The target was a bacterial protein containing a DUF4440 domain. Its site lay mostly on loops, with contributions from helix and strand, and mixed hydrophobic side chains with charged ones, many of them basic.

The target sequence was: MNDDIQAVHDLFESLSVAWNHGDGKAYGLCFTLDADYVTFHGEHIIGRHNIADVHQKLWEGVLRGSTLSGKITNLRFIAPDTAIFHAVGVVQLRWHKHAPKKRNSVNTNVAVKQNGKWKIAAFHNCRIQVPSVMHKVMMKLMKP

The starting binder was a nanobody, numbered sequentially rather than by an antibody scheme: EVQLVESGGGLVQAGGSLRLSCVASGISLEDLILAWYRQPPGNERDWVATISGGLSDYADSVKGRFTVSRDNAKNTLYLQMNSLEPEDTATYYCWDYDNDIWGQGTLVTVSS

Co-folded model of the target and the binder:
């Protein structure tokens, strides 16, 4: 139990390490071969190799030199070899000194233990929205 | 409906200049991560430049020749392309990374 808790935290840290090195292969290796990866846009990427390739292209382009930081906020084991965890994360662009307030995300992960190693089998990301004053006004006006 | 529309492409001789525009409707470009990409004939889409928060970054192949900028009043993203080379021939796309919206592209052909 304690060893598996630490192993899941180490797995999560490996995502950030791979991101911060811009290493698509290393990022993909955090996932099972057939993993499901849903981006904050709702795009569904299937499989380790596609996860690796998509992220490698981002780190060679629009997200070049970006860093990922985050933490696990909740972790529970639903079976000895299966965990669900939630995490928050933020991507910071290379030339920004501080993490942006607008690009925080929350994600839900299913992790599985295969051959003594934990890997992410499913990842689902969601960008956290902070409603504007105008949005809040509009929501009140739309209430029944 | 949110749309990005590129314009300003065309035929230009090597050494020449062009300015591409990407006009947004249905969304403000302010505070977004915006990028220019290009797709050379028969090749994959390559990153050209990124702008966010008034700061920009460039692919090594275009650094010093291309400048990305944003005019918030006109809700328009620009790519100023100077000292054009035949290798710059491509369809150029603007991308709103935050919302995953691409323009339809504008063709730039650089002749020798």
């Amino acid at each position: 139990m304690n060893d598996d808790i630490q192993a899941v935290h180490d797995l999560f840290e490996s995502l950030s390490v791979a991101w911060n090195h811009g290493d698509g292969k290393a990022y993909g290796l955090c996932f099972t071969l057939d993993a499901d990866y849903v981006t904050f846009h709702g795009e569904h990427i299937i499989g380790r190799h596609n996860i690796a390739d998509v992220h490698q292209k981002l780190w060679e382009g629009v997200l070049r030199g970006s860093t990922l930081s985050g933490k696990i906020t909740n972790l529970r084991f639903i079976a000895p070899d299966t965990a669900i965890f939630h995490a928050v994360g933020v991507v910071q662009l290379r030339w920004h000194k501080h993490a942006p307030k607008k690009r925080n995300s929350v994600n839900t992960n299913v992790a599985v233990k295969q051959n003594g190693k934990w890997k992410i089998a499913a990842f689902h990301n969601c960008r956290i929205q902070v409603p504007s004053v105008m949005h809040k006004v509009m929501m009140k006006l739309m209430k029944p | 409906e949110v749309q990005l529309v590129e314009s300003g492409g065309g035929l230009v001789q090597a050494g020449g200049s062009l300015r591409l525009s990407c006009v947004a409707s249905g969304i403000s470009l302010e505070d977004l991560i915006l990028a220019w990409y290009r797709q050379p004939p028969g090749n994959e889409r390559d990153w050209v430049a990124t702008i966010s928060g008034g700061l920009s970054d460039y692919a090594d192949s275009v650094k010093g020749r291309f400048t990305v900028s944003r005019d918030n009043a006109k809700n328009t993203l620009y790519l100023q392309m100077n000292s054009l080379e035949p290798e710059d021939t491509a369809t150029y796309y603007c991308w709103d990374y935050d919302n995953d919206i691409w323009g339809q592209g504008t063709l730039v052909t650089v002749s020798s």

All structures and effects on binding came from computational prediction, and none was measured. Each variant was made from, and compared with, the best design so far, termed the template.

## Position 31

The aspartate 31 to glycine variant was predicted to leave the binder about as able to bind the target. This CDR1 position lost its salt bridge to target Lys102 but kept a backbone hydrogen bond to target Arg103, suggesting that the charge was dispensable. The template was retained.

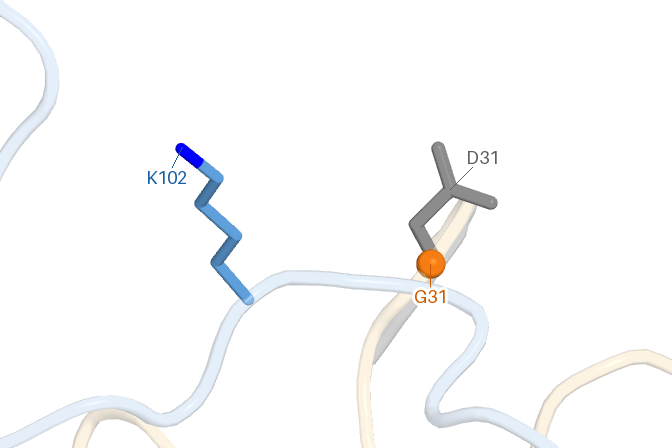
Aspartate 31 to glycine beside target Lys102, with the old side chain in gray, the new in orange and target residues in blue. Dashes in these pictures mark polar contacts in a single prediction; only those that persist from model to model count as bonds in the text.

## Positions 98 and 99

With aspartate 98 to glutamine and asparagine 99 to glutamine, the complex was expected to form far less readily. In the template's CDR3, Asp98 formed salt bridges with target Arg103 and Arg127, whereas Asn99 only grazed target His41. The variant could not be placed reliably and was discarded; the lost charge was a plausible but unisolated cause.

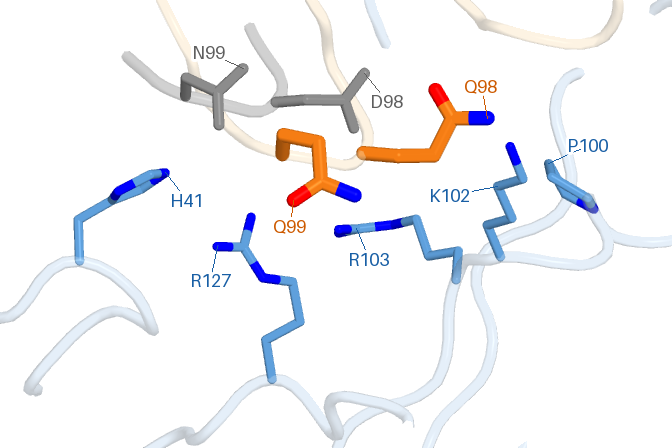
Aspartate 98 and asparagine 99, each to glutamine, near target His41, Arg103 and Arg127.

## Positions 32 and 57

Leucine 32 to isoleucine with aspartate 57 to tryptophan produced much looser predicted binding. Binder Leu32 had scarcely reached target Arg103, but Asp57, in CDR2, had paired with target Arg64 and Arg94 and rested against target Trp95. A bulky indole may have fitted poorly there, although no dependable structure emerged. Neither edit was kept.

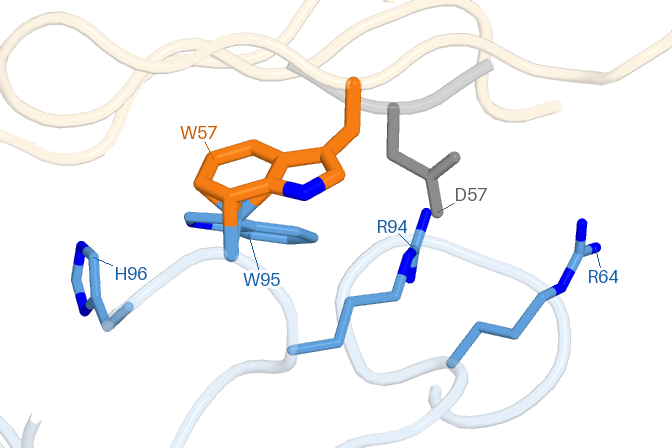
Aspartate 57 to tryptophan among target Arg64, Arg94 and Trp95.

## Positions 50 and 97

The computed outcome of threonine 50 to glutamine with tyrosine 97 to isoleucine was a large loss. Binder Thr50 had lain against target Trp95, and the ring of binder Tyr97 against target Phe40, Val62 and Leu63. Either edit could have disturbed this hydrophobic packing. The variant's pose was uncertain, and the template stood.

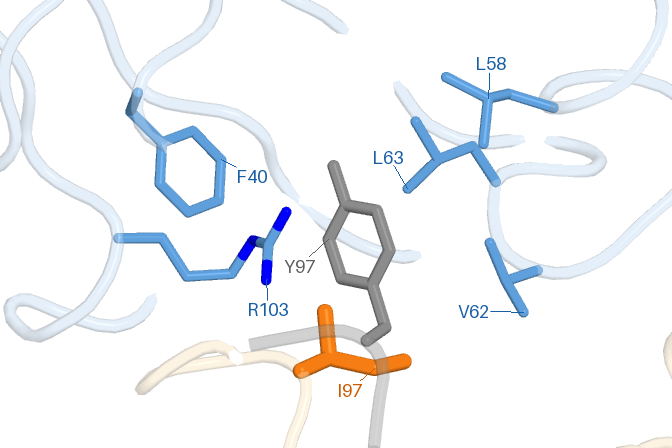
Tyrosine 97 to isoleucine beside target Phe40, Val62 and Leu63.

## Position 99

Predicted binding strength for asparagine 99 to lysine was lower than for the template. Both side chains only brushed target His41, so the contacts did not explain the loss, though added positive charge may have been unwelcome near a basic site. Asparagine was retained.

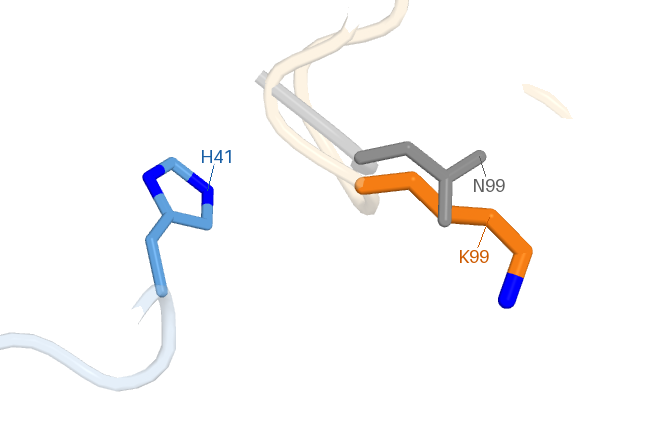
Asparagine 99 to lysine next to target His41.

## Position 97

The tyrosine 97 to arginine variant was predicted to be far less able to bind. No trustworthy pose resulted, but the edit presumably set a flexible, charged side chain against target Phe40, Val62 and Leu63, a nonpolar patch better suited to a ring. Tyrosine stayed.

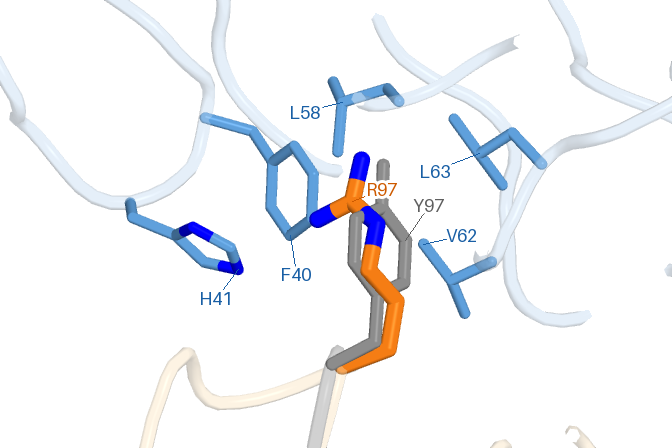
Tyrosine 97 to arginine, laid onto the template's pose, near target Phe40, Val62 and Leu63.

## Positions 55 and 57

After leucine 55 to serine and aspartate 57 to tyrosine, the complex was expected to form much less readily. Both original residues had touched target Trp95, and the variant's placement was unreliable. A large ring at binder position 57 again accompanied a loss, though the paired edit obscured the cause. Both edits were dropped.

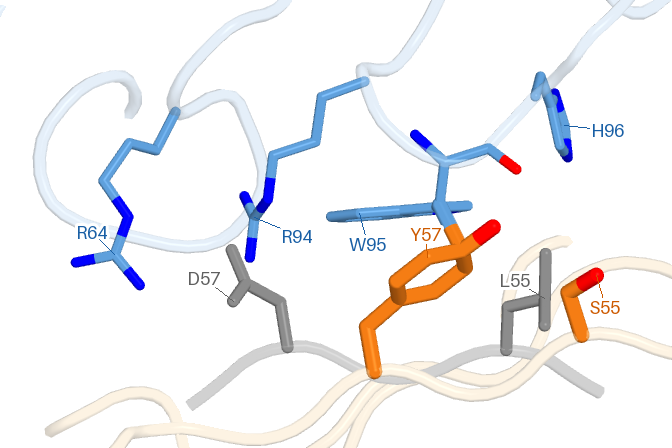
Aspartate 57 to tyrosine and leucine 55 to serine near target Arg64, Arg94 and Trp95.

## Positions 52 and 58

Serine 52 to glycine with tyrosine 58 to arginine produced roughly equivalent predicted binding. Binder Gly52 gave up the serine's packing against target Trp95 but kept the backbone hydrogen bond to it, and binder Arg58 preserved that to target Arg64. Such bonds can survive a change of side chain, which may explain the tolerance. The template was unchanged.

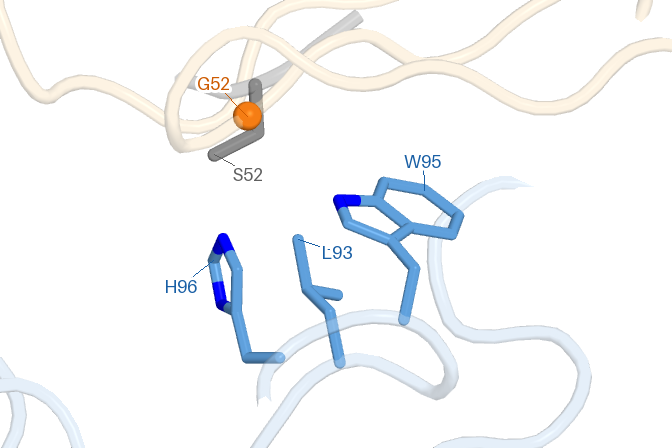
Serine 52 to glycine beside target Leu93, Trp95 and His96.

## Position 97 revisited

Tyrosine 97 to phenylalanine made no appreciable change to predicted engagement of the target. The ring still nestled against target Phe40, Val62 and Leu63, and the backbone hydrogen bond to target His41 persisted. Set beside the arginine variant, this implied that the ring mattered and the hydroxyl did not. Tyrosine remained in the template.

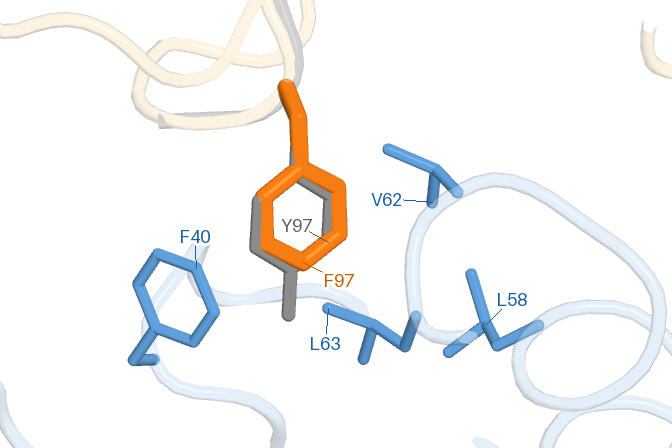
Tyrosine 97 to phenylalanine against target Phe40, Val62 and Leu63.

## Position 98

Computed binding strength for aspartate 98 to glutamine alone was far lower than for the template. The salt bridges to target Arg103 and Arg127 disappeared, as did a backbone hydrogen bond to target His41, leaving one to Arg127. A neutral amide apparently could not replace the carboxylate, which was enough to account for the earlier loss with glutamines at 98 and 99. Aspartate was kept.

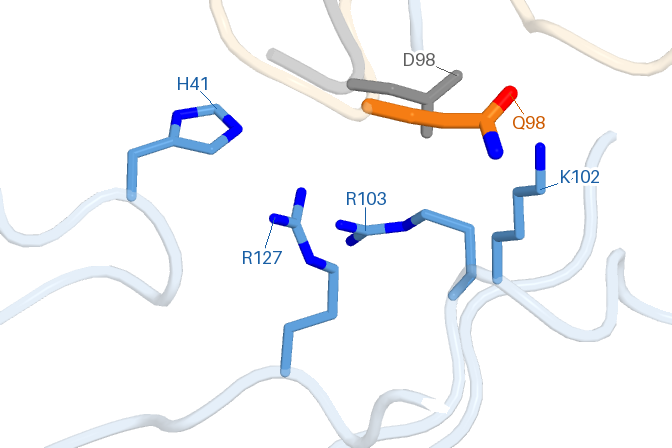
Aspartate 98 to glutamine near target His41, Arg103 and Arg127.

## Position 100

The aspartate 100 to asparagine variant was predicted to leave the binder better able to bind. The CDR3 aspartate had sat close to the like charge of target Glu43. Asparagine, similar in shape, kept the packing against target His41 and hydrogen bonded to Glu43, probably turning repulsion into attraction. This variant became the template.

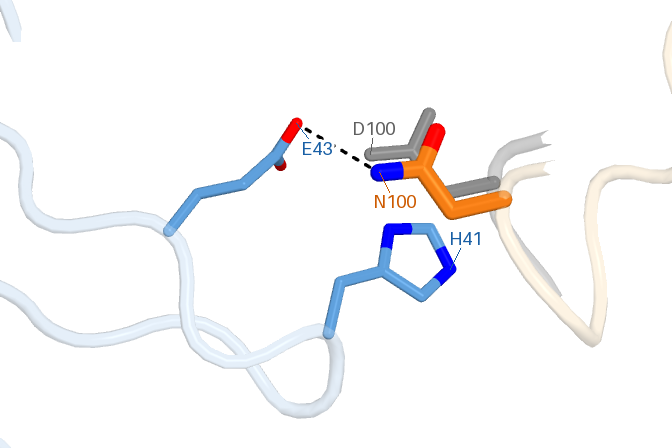
Aspartate 100 to asparagine beside target His41 and Glu43.

## Positions 57 and 58

With aspartate 57 to asparagine and tyrosine 58 to methionine, the complex was expected to form about as readily. Binder Asn57 still leaned on target Trp95 but lost the salt bridges to target Arg64 and Arg94, while binder Met58 lost the backbone bond to Arg64. New hydrogen bonds from binder Thr50 and Ser52 may have compensated, but size seemed to matter more than charge at position 57. Neither edit was adopted.

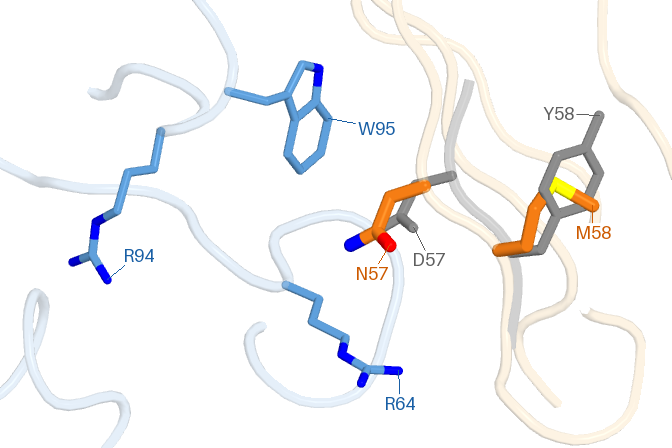
Aspartate 57 to asparagine and tyrosine 58 to methionine near target Arg64, Arg94 and Trp95.

## Positions 57 and 100

Aspartate 57 to tyrosine with asparagine 100 to methionine produced far looser modelled binding. Binder Tyr57 met target Leu93 in place of Arg64, Arg94 and Trp95, and binder Met100 could not hydrogen bond to target Glu43. Binder Thr50 also left target Trp95, suggesting a rearranged interface. Both edits may have contributed, and neither was kept.

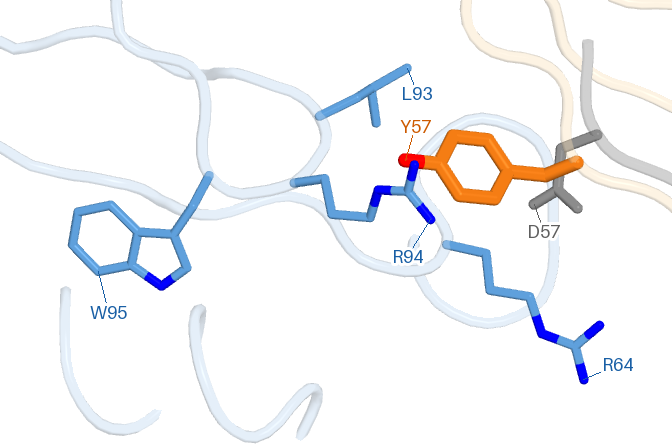
Aspartate 57 to tyrosine near target Arg64, Leu93, Arg94 and Trp95.

## Positions 55 and 100

The predicted outcome of leucine 55 to isoleucine with asparagine 100 to aspartate was a loss. Isoleucine maintained the contact with target Trp95, whereas aspartate gave up the hydrogen bond to target Glu43. Since the opposite edit at position 100 had helped on its own, this reversion was the likelier cause. The template stood.

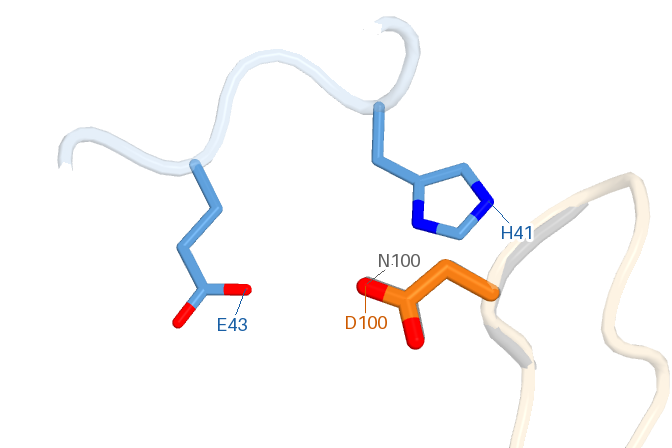
Asparagine 100 to aspartate beside target His41 and Glu43.

## Positions 52 and 55

Predicted binding strength for serine 52 to leucine with leucine 55 to glycine was higher than for the template. Binder Leu52 kept the contacts with target Trp95 and also reached target Leu93, His96 and Arg103, while binder Gly55 largely withdrew from Trp95. The leucine may have buried more surface, with the glycine making room, but their effects were not separated. Both edits were carried forward.

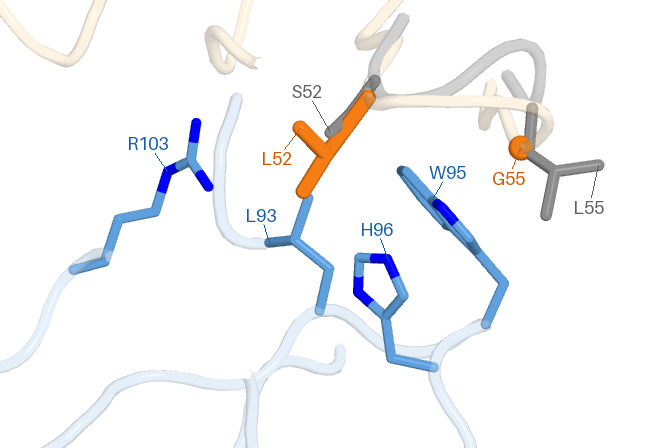
Serine 52 to leucine and leucine 55 to glycine near target Leu93, Trp95, His96 and Arg103.

## Preferences of the target

The best design combined Leu52, Gly55 and Asn100. It had a confidently modelled interface and was predicted to bind far better than the starting nanobody.

Its sequence was: EVQLVESGGGLVQAGGSLRLSCVASGISLEDLILAWYRQPPGNERDWVATILGGGSDYADSVKGRFTVSRDNAKNTLYLQMNSLEPEDTATYYCWDYDNNIWGQGTLVTVSS

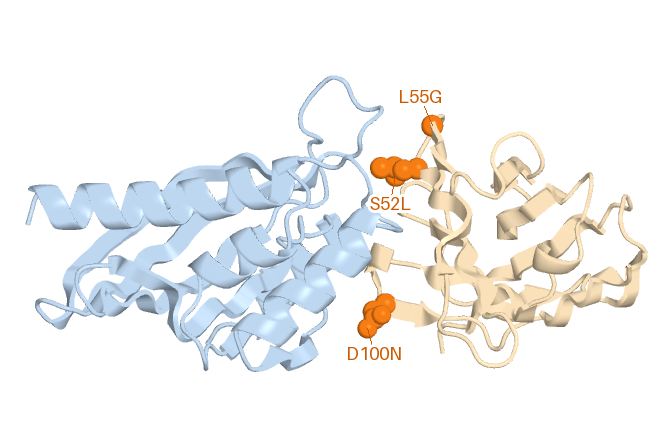
The final complex, with the target in pale blue, the binder in pale orange and side chains differing from the start as orange spheres.

In CDR3, the predictions favored an aromatic ring at binder position 97 against target Phe40, Val62 and Leu63, aspartate at 98 facing target Arg103 and Arg127, and a neutral amide at 100 beside target Glu43. In CDR2, they favored leucine at 52 paired with glycine at 55 around target Trp95, and a compact polar residue at 57. Binder Tyr37 and Trp47, which cradled target Val62, were never varied, while positions 31 and 58 appeared tolerant.

The predictions disfavored arginine at 97, glutamine at 98, lysine at 99 and an acid at 100. Every variant with a large aromatic residue at 57 also fared much worse, although that edit was never tested alone.